Designing a minibinder against a DUF2262 protein

The target is a DUF2262 domain-containing protein from Ruminococcus.

Target sequence: MSFLDKLFGKERKPKPEPYTVDTEFGKFTMEYWDKEKTKPCYAYLGFAEWTDESGTYDIYNVEIDCDSEETFEMKNGLATLKKLMSEQEFWLERARQGAAEYFLTEDGTVLTWVEDENGTEVELPPEEFKKLLHVVSIHIYADDNICLVLDGSYNGNSLYTDHCISVSLNSKGEVEGCSL

Starting binder sequence: MNPDNLDDLEFLIAFFSRIVNRVVRKLFKYKKNGAPKEAYEEALDDLEEYRQEKVYYEYLYYEQSQ

Structure prediction before any mutation:
């Protein structure tokens, strides 16, 4: 689609309706590989509320895989999301700890990409680093593994520029990986 | 940019992932600061559009890697 088509494409052509489901956490919408919405991803996108020590806010990227690639049902994933939402402090702490350990230096500080006045990357004590992080995205996989994406800033600068921290956990809350 | 090249597809996926992150950060600030409804809704529309771009290039990457 050209730039001009996007600019003038506001005119009222019907667009395909995605499949949606109402849940206790709000409306979740099937993702599709194509703009015509004919090739379902077998994963839903929705929102959820998160509460941490800085207050309550919306997570705009909550993705839940269907129970399999043969069904639009997401019973397993909704049960897992309910577990996450009922134990937010536990899951947040596990993800924060995983992120801190991933960037941990030999000196026991956590490396960030924020630069001080001399152009030196700032290193923070682990507990100070962890308190800067908040959940911005959740992905619940068909096998009940979970990715929590964390973001944060230090002195007004994003900790890892445009990157957020992806923390992979199993259904028991054990950290299995971390990446940018 | 060539969608038949896995390196170009990886670049596009990463590019749109970073744009999605910036829109999510904007939404977070808008909600916290009480932005006008119209600005908030425009950002939600942007999020949907950019996520769809990311998903499209992920699909192409998946097909090329088979």

All structures and effects on binding described here are computed, not measured.

1. The first design makes the change Y59D in the binder's second helix, where the tyrosine rests against target W33 and hydrogen-bonds to target K39. Predicted binding is weaker, so the starting sequence remains the baseline. The altered binder cannot be placed reliably, but a short, charged aspartate is probably a poor substitute for a ring lying against tryptophan.

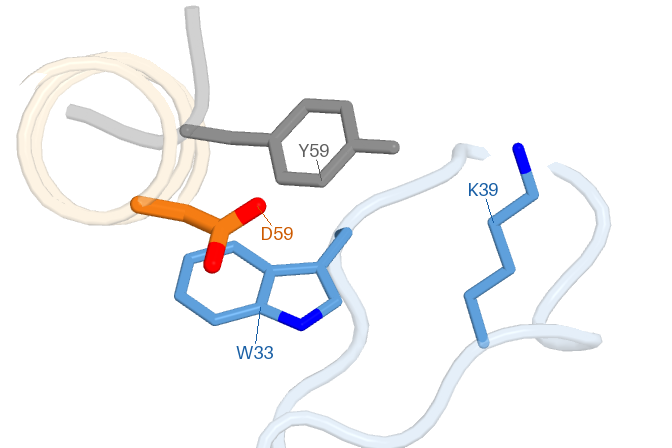
Y59D near target W33 and K39, with the old side chain gray, the new one orange and target residues blue. Dashes in these pictures mark polar contacts in a single prediction; the discussion ignores those that don't recur across predictions.

2. R51Q replaces a second-helix arginine that forms salt bridges with target E31 and E63 and touches L45 and N61. Predicted affinity is about the same, and the change is not kept. Glutamine still meets target L45 and hydrogen-bonds to N61, while binder R18 gains a salt bridge and binder E53 loses one. The new polar contacts may offset those lost.

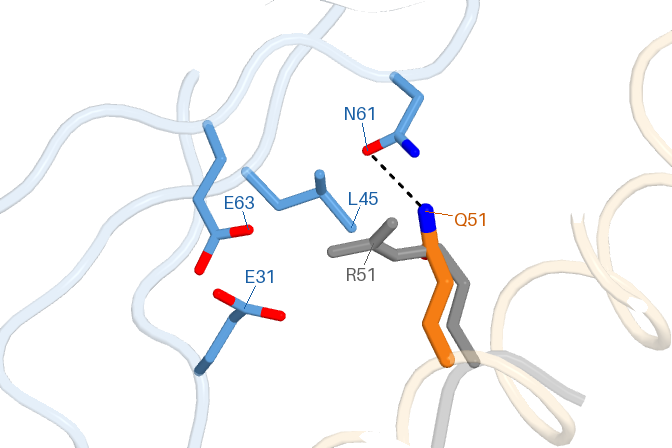
R51Q with target E31, L45, N61 and E63.

3. F28R alters the first helix, where the phenylalanine lies against target Y57 and H134. The change is predicted to improve binding greatly, and this design becomes the baseline. Arginine keeps both partners. Elsewhere, binder R18 and R22 engage the target loop around D162 more fully, and binder R51 loses its salt bridge to E63. Arginine may preserve packing while adding a charge suited to this acidic site, though its own contacts do not explain so large a gain.

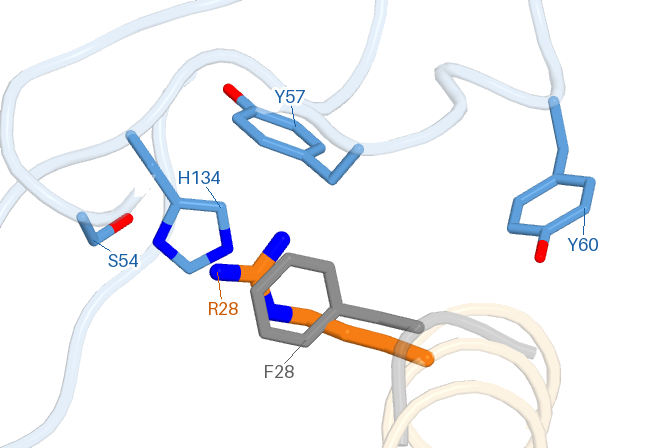
F28R with target S54, Y57, Y60 and H134.

4. N21H exchanges a first-helix asparagine that hydrogen-bonds to the backbone of target D162 and contacts C164. Predicted affinity falls, and asparagine stays. Histidine still touches C164 but loses the hydrogen bond, and binder R18 and R22 lose some packing against the same loop. The bulkier ring probably cannot place a donor where the small amide does.

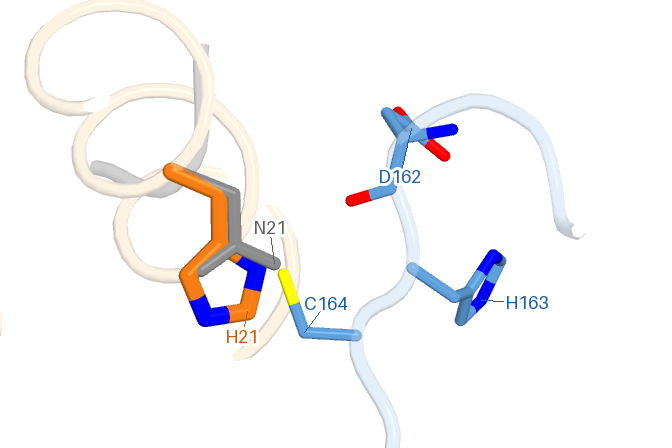
N21H with target D162, H163 and C164.

5. In L27T, the residue replaced is a first-helix leucine that leans on target Y60. The change is predicted to destabilize the complex severely and is discarded. No dependable model of the bound state emerges. Threonine is shorter, more polar and less favorable in a helix, so it may both uncover the tyrosine ring and unsettle the binder.

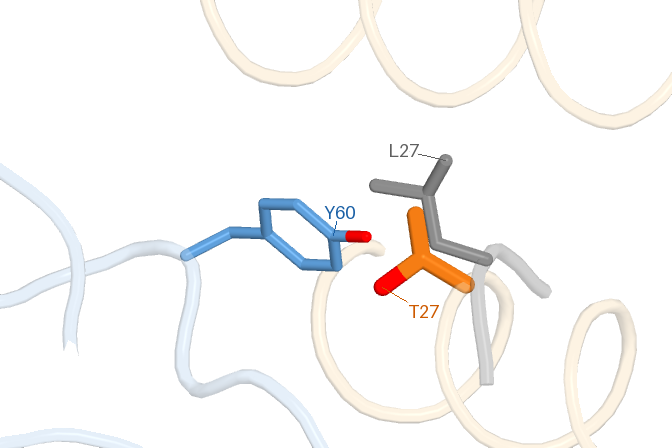
L27T beside target Y60.

6. R51L changes an arginine whose only steady partner in the current baseline is target L45. Predicted binding is much weaker, and arginine is retained. The binder's placement is too uncertain to yield contacts. Since glutamine is tolerated in the starting sequence, the likely problem is the lack of a polar tip near target E31, N61 and E63.

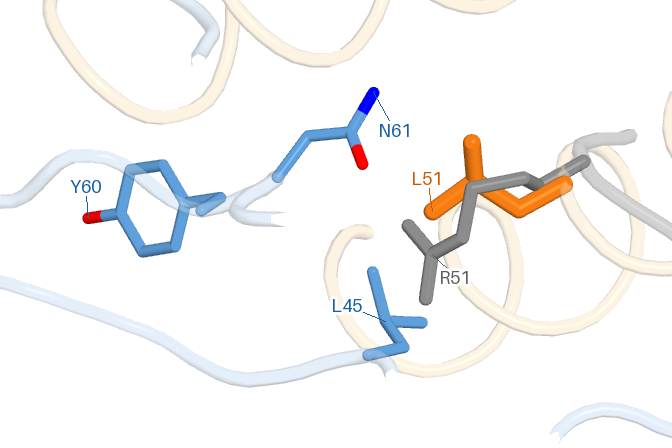
R51L with target L45, Y60 and N61.

7. R28N shortens the first-helix side chain that lies along target Y57 and H134. Predicted affinity falls sharply, leaving the baseline as it is. Asparagine loses both partners and only grazes target D58 and Y60. Phenylalanine and arginine each reach Y57 and H134, which suggests that this position needs size and that polarity alone is not enough.

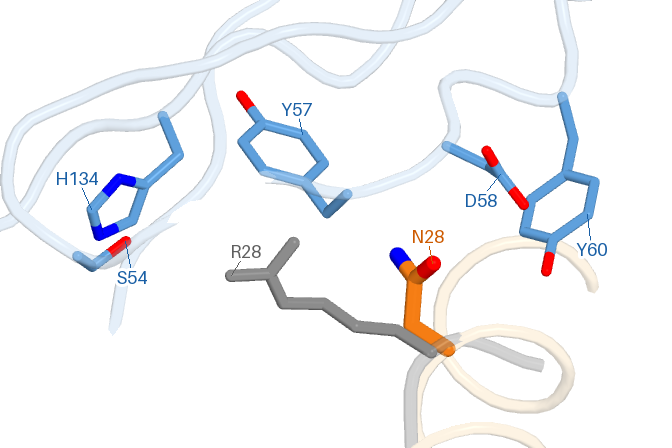
R28N with target S54, Y57, D58, Y60 and H134.

8. E58P puts proline into the second helix in place of a glutamate that just brushes target W33. This is predicted to impair binding and is not carried forward. Proline makes no lasting contact with the target. With so little contact to lose, the cost may come from distorting the helix that presents binder V55 and Y59 to W33, or from removing the negative charge.

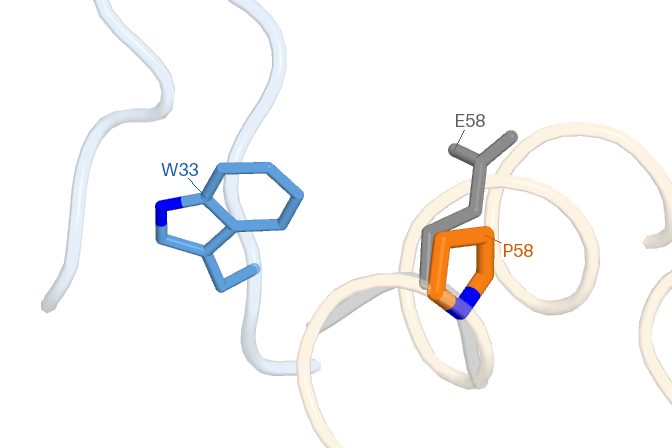
E58P near target W33.

9. Y40M+R51L combines two second-helix changes, at a tyrosine that hydrogen-bonds to target Y60 and an arginine that touches target L45. The pair is predicted to destabilize the complex, and neither change is kept. Methionine rests on Y60 without the hydrogen bond, leucine meets target L45 and N61, and binder R25 loses its bond to target S158. Lost polar interactions may account for the decline. It is milder than with R51L alone, so methionine seems to compensate partly in this setting, although its effect by itself is unknown.

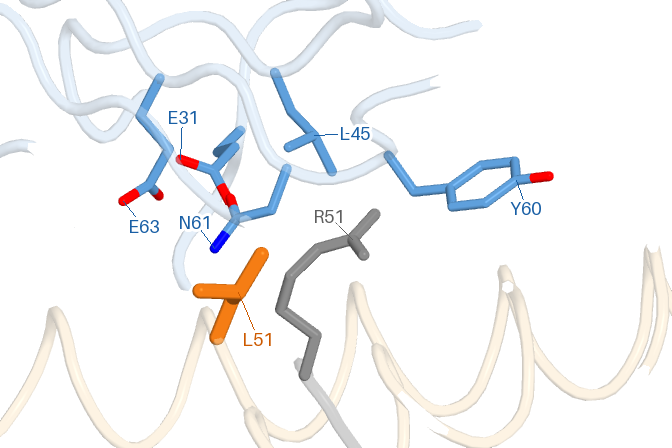
R51L, from Y40M+R51L, with target E31, L45, Y60, N61 and E63.

10. R25N replaces a first-helix arginine that forms a salt bridge with target D151, touches D162, and hydrogen-bonds to S158 and the backbone of T161 and H163. Predicted binding is far weaker, so the baseline stands. Asparagine hydrogen-bonds to target H134 and D151 but lets go of the loop. Binder V24 gains packing, while binder N21 and Q52 lose their bonds to the target backbone. A short, neutral amide apparently cannot tie D151 and the loop together as arginine does.

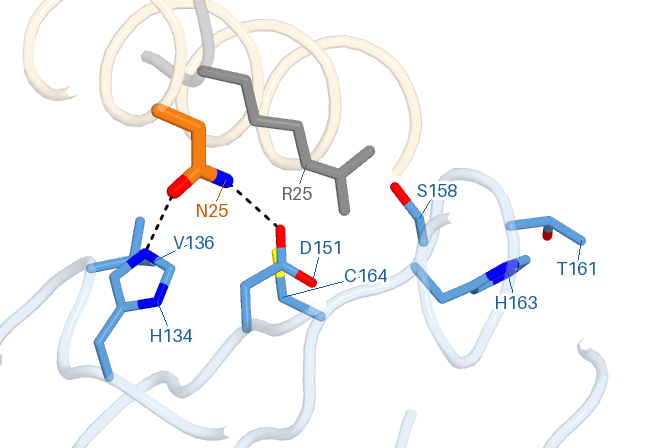
R25N with target H134, V136, D151, S158, T161, H163 and C164.

11. R25A trims the same arginine, with its links to target D151 and the neighboring loop, to a methyl group. The change is predicted to impair binding severely and is dropped. Alanine merely touches D151. Binder R22 trades its salt bridge with target D162 for bonds to D151 and S158, and binder R18 and N21 also lose contacts with D162. A neighboring arginine, it seems, can fill in only by abandoning its own post.

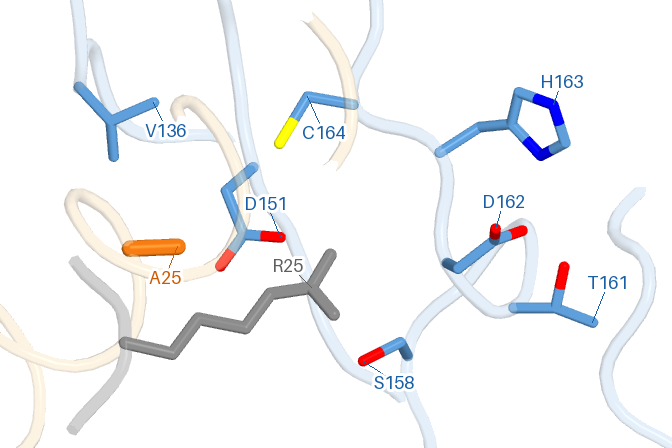
R25A with target V136, D151, S158 and T161 through C164.

12. L47N changes a second-helix leucine that makes only glancing contact with target Y60. Predicted affinity rises, and this design becomes the baseline. Asparagine hydrogen-bonds to target N61, and binder R51, one turn along the helix, regains its salt bridge to target E63. The likely benefit is that an underused hydrophobic group gives way to an amide with a polar partner in reach.

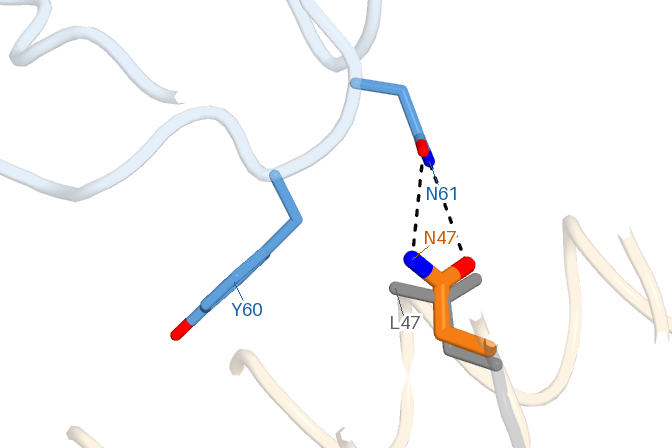
L47N with target Y60 and N61.

13. S17K+Y62I alters a first-helix serine and a second-helix tyrosine, neither in regular contact with the target. Together they are predicted to stabilize the complex, and both join the baseline. Lysine lightly touches target S166 and L180, while isoleucine settles against target W33. Added hydrophobic cover for the tryptophan could help, as could lysine's greater preference for helices, but neither change is tested alone.

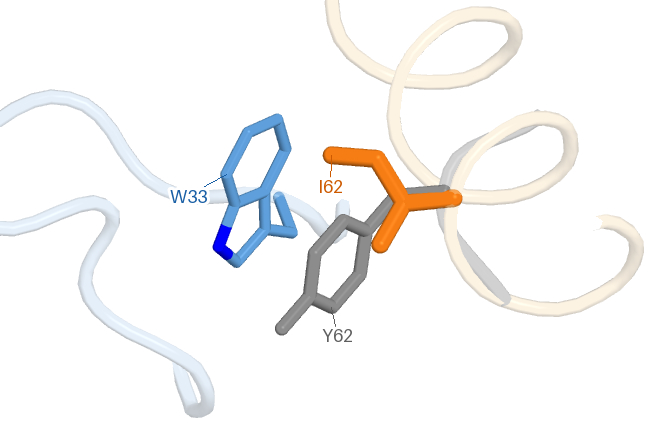
Y62I, from S17K+Y62I, beside target W33.

14. E58R reverses the charge of the second-helix glutamate at the edge of target W33. Predicted binding is weaker, and glutamate stays. Arginine lies against W33, and binder R25, R51 and Y59 each gain contact with the target, so the contacts do not explain the result. As proline is also unfavorable here, glutamate may have a role within the binder itself.

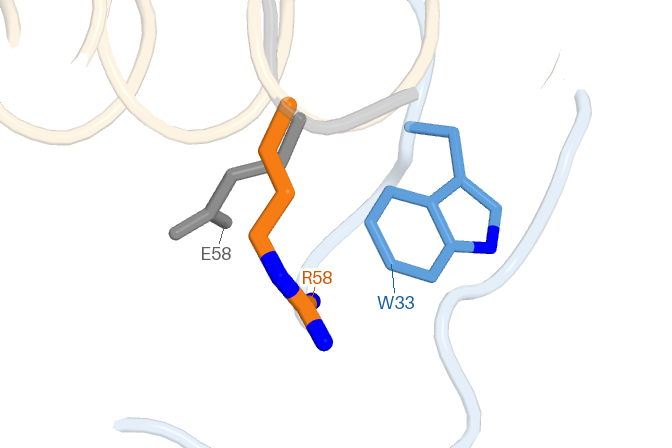
E58R near target W33.

15. Q66K replaces the binder's C-terminal glutamine, which lies beyond the helix and has no persistent target partner. Predicted affinity is essentially unchanged, and the change is not adopted. Lysine finds no partner either, although binder R25 and R51 pick up some packing. The position is probably too remote to matter much.

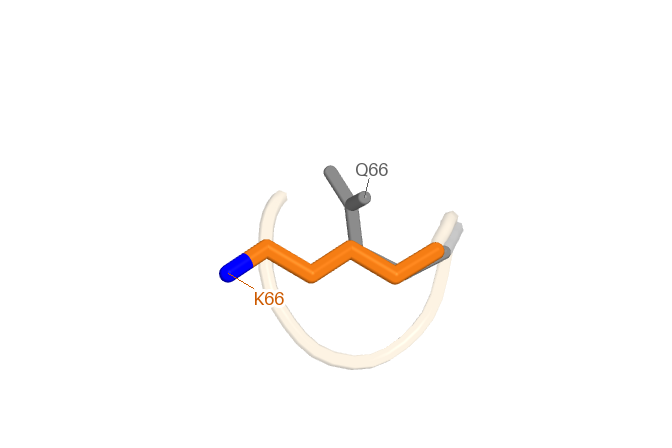
Q66K, with no target residue near enough to be drawn.

The best design overall is F28R+L47N+S17K+Y62I. Its predicted binding is far stronger than that of the starting binder, and its interface is modelled with confidence.

Final binder sequence: MNPDNLDDLEFLIAFFKRIVNRVVRKLRKYKKNGAPKEAYEEALDDNEEYRQEKVYYEYLYIEQSQ

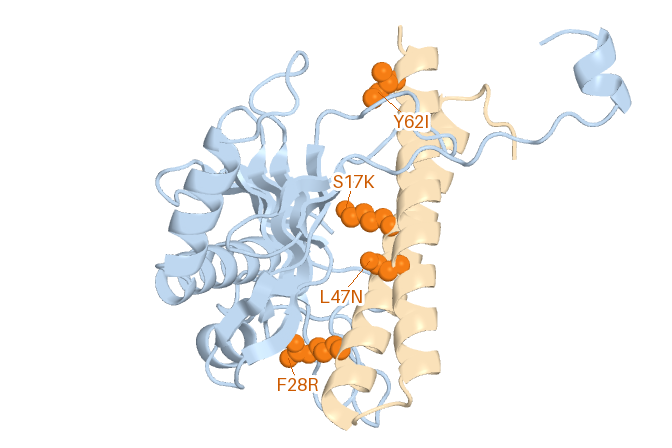
The final complex, with the target pale blue, the binder pale orange and side chains that differ from the start as orange spheres.

On the binder's first helix, the predictions favor long, basic side chains facing the target's acidic surface. Binder R25 links target D151 to the loop from S158 to H163, binder R18 and R22 pair with target D162, and binder K31 pairs with target D58. Position 21 suits a small amide that can bond to the loop's backbone, position 27 a leucine against target Y60, and position 28 a large side chain reaching target H134, with arginine the best of those tried.

On the second helix, the predictions favor polar groups near target E31, N61 and E63: asparagine at 47 and arginine at 51, where glutamine is tolerated in the starting sequence. Aromatic and hydrophobic residues flank them, with binder Y40 and L44 on target Y60 and binder V55, Y59 and I62 on target W33. The predictions argue against short side chains at binder positions 25 and 28, histidine at 21, threonine at 27, leucine at 51, aspartate at 59, and proline or arginine at 58.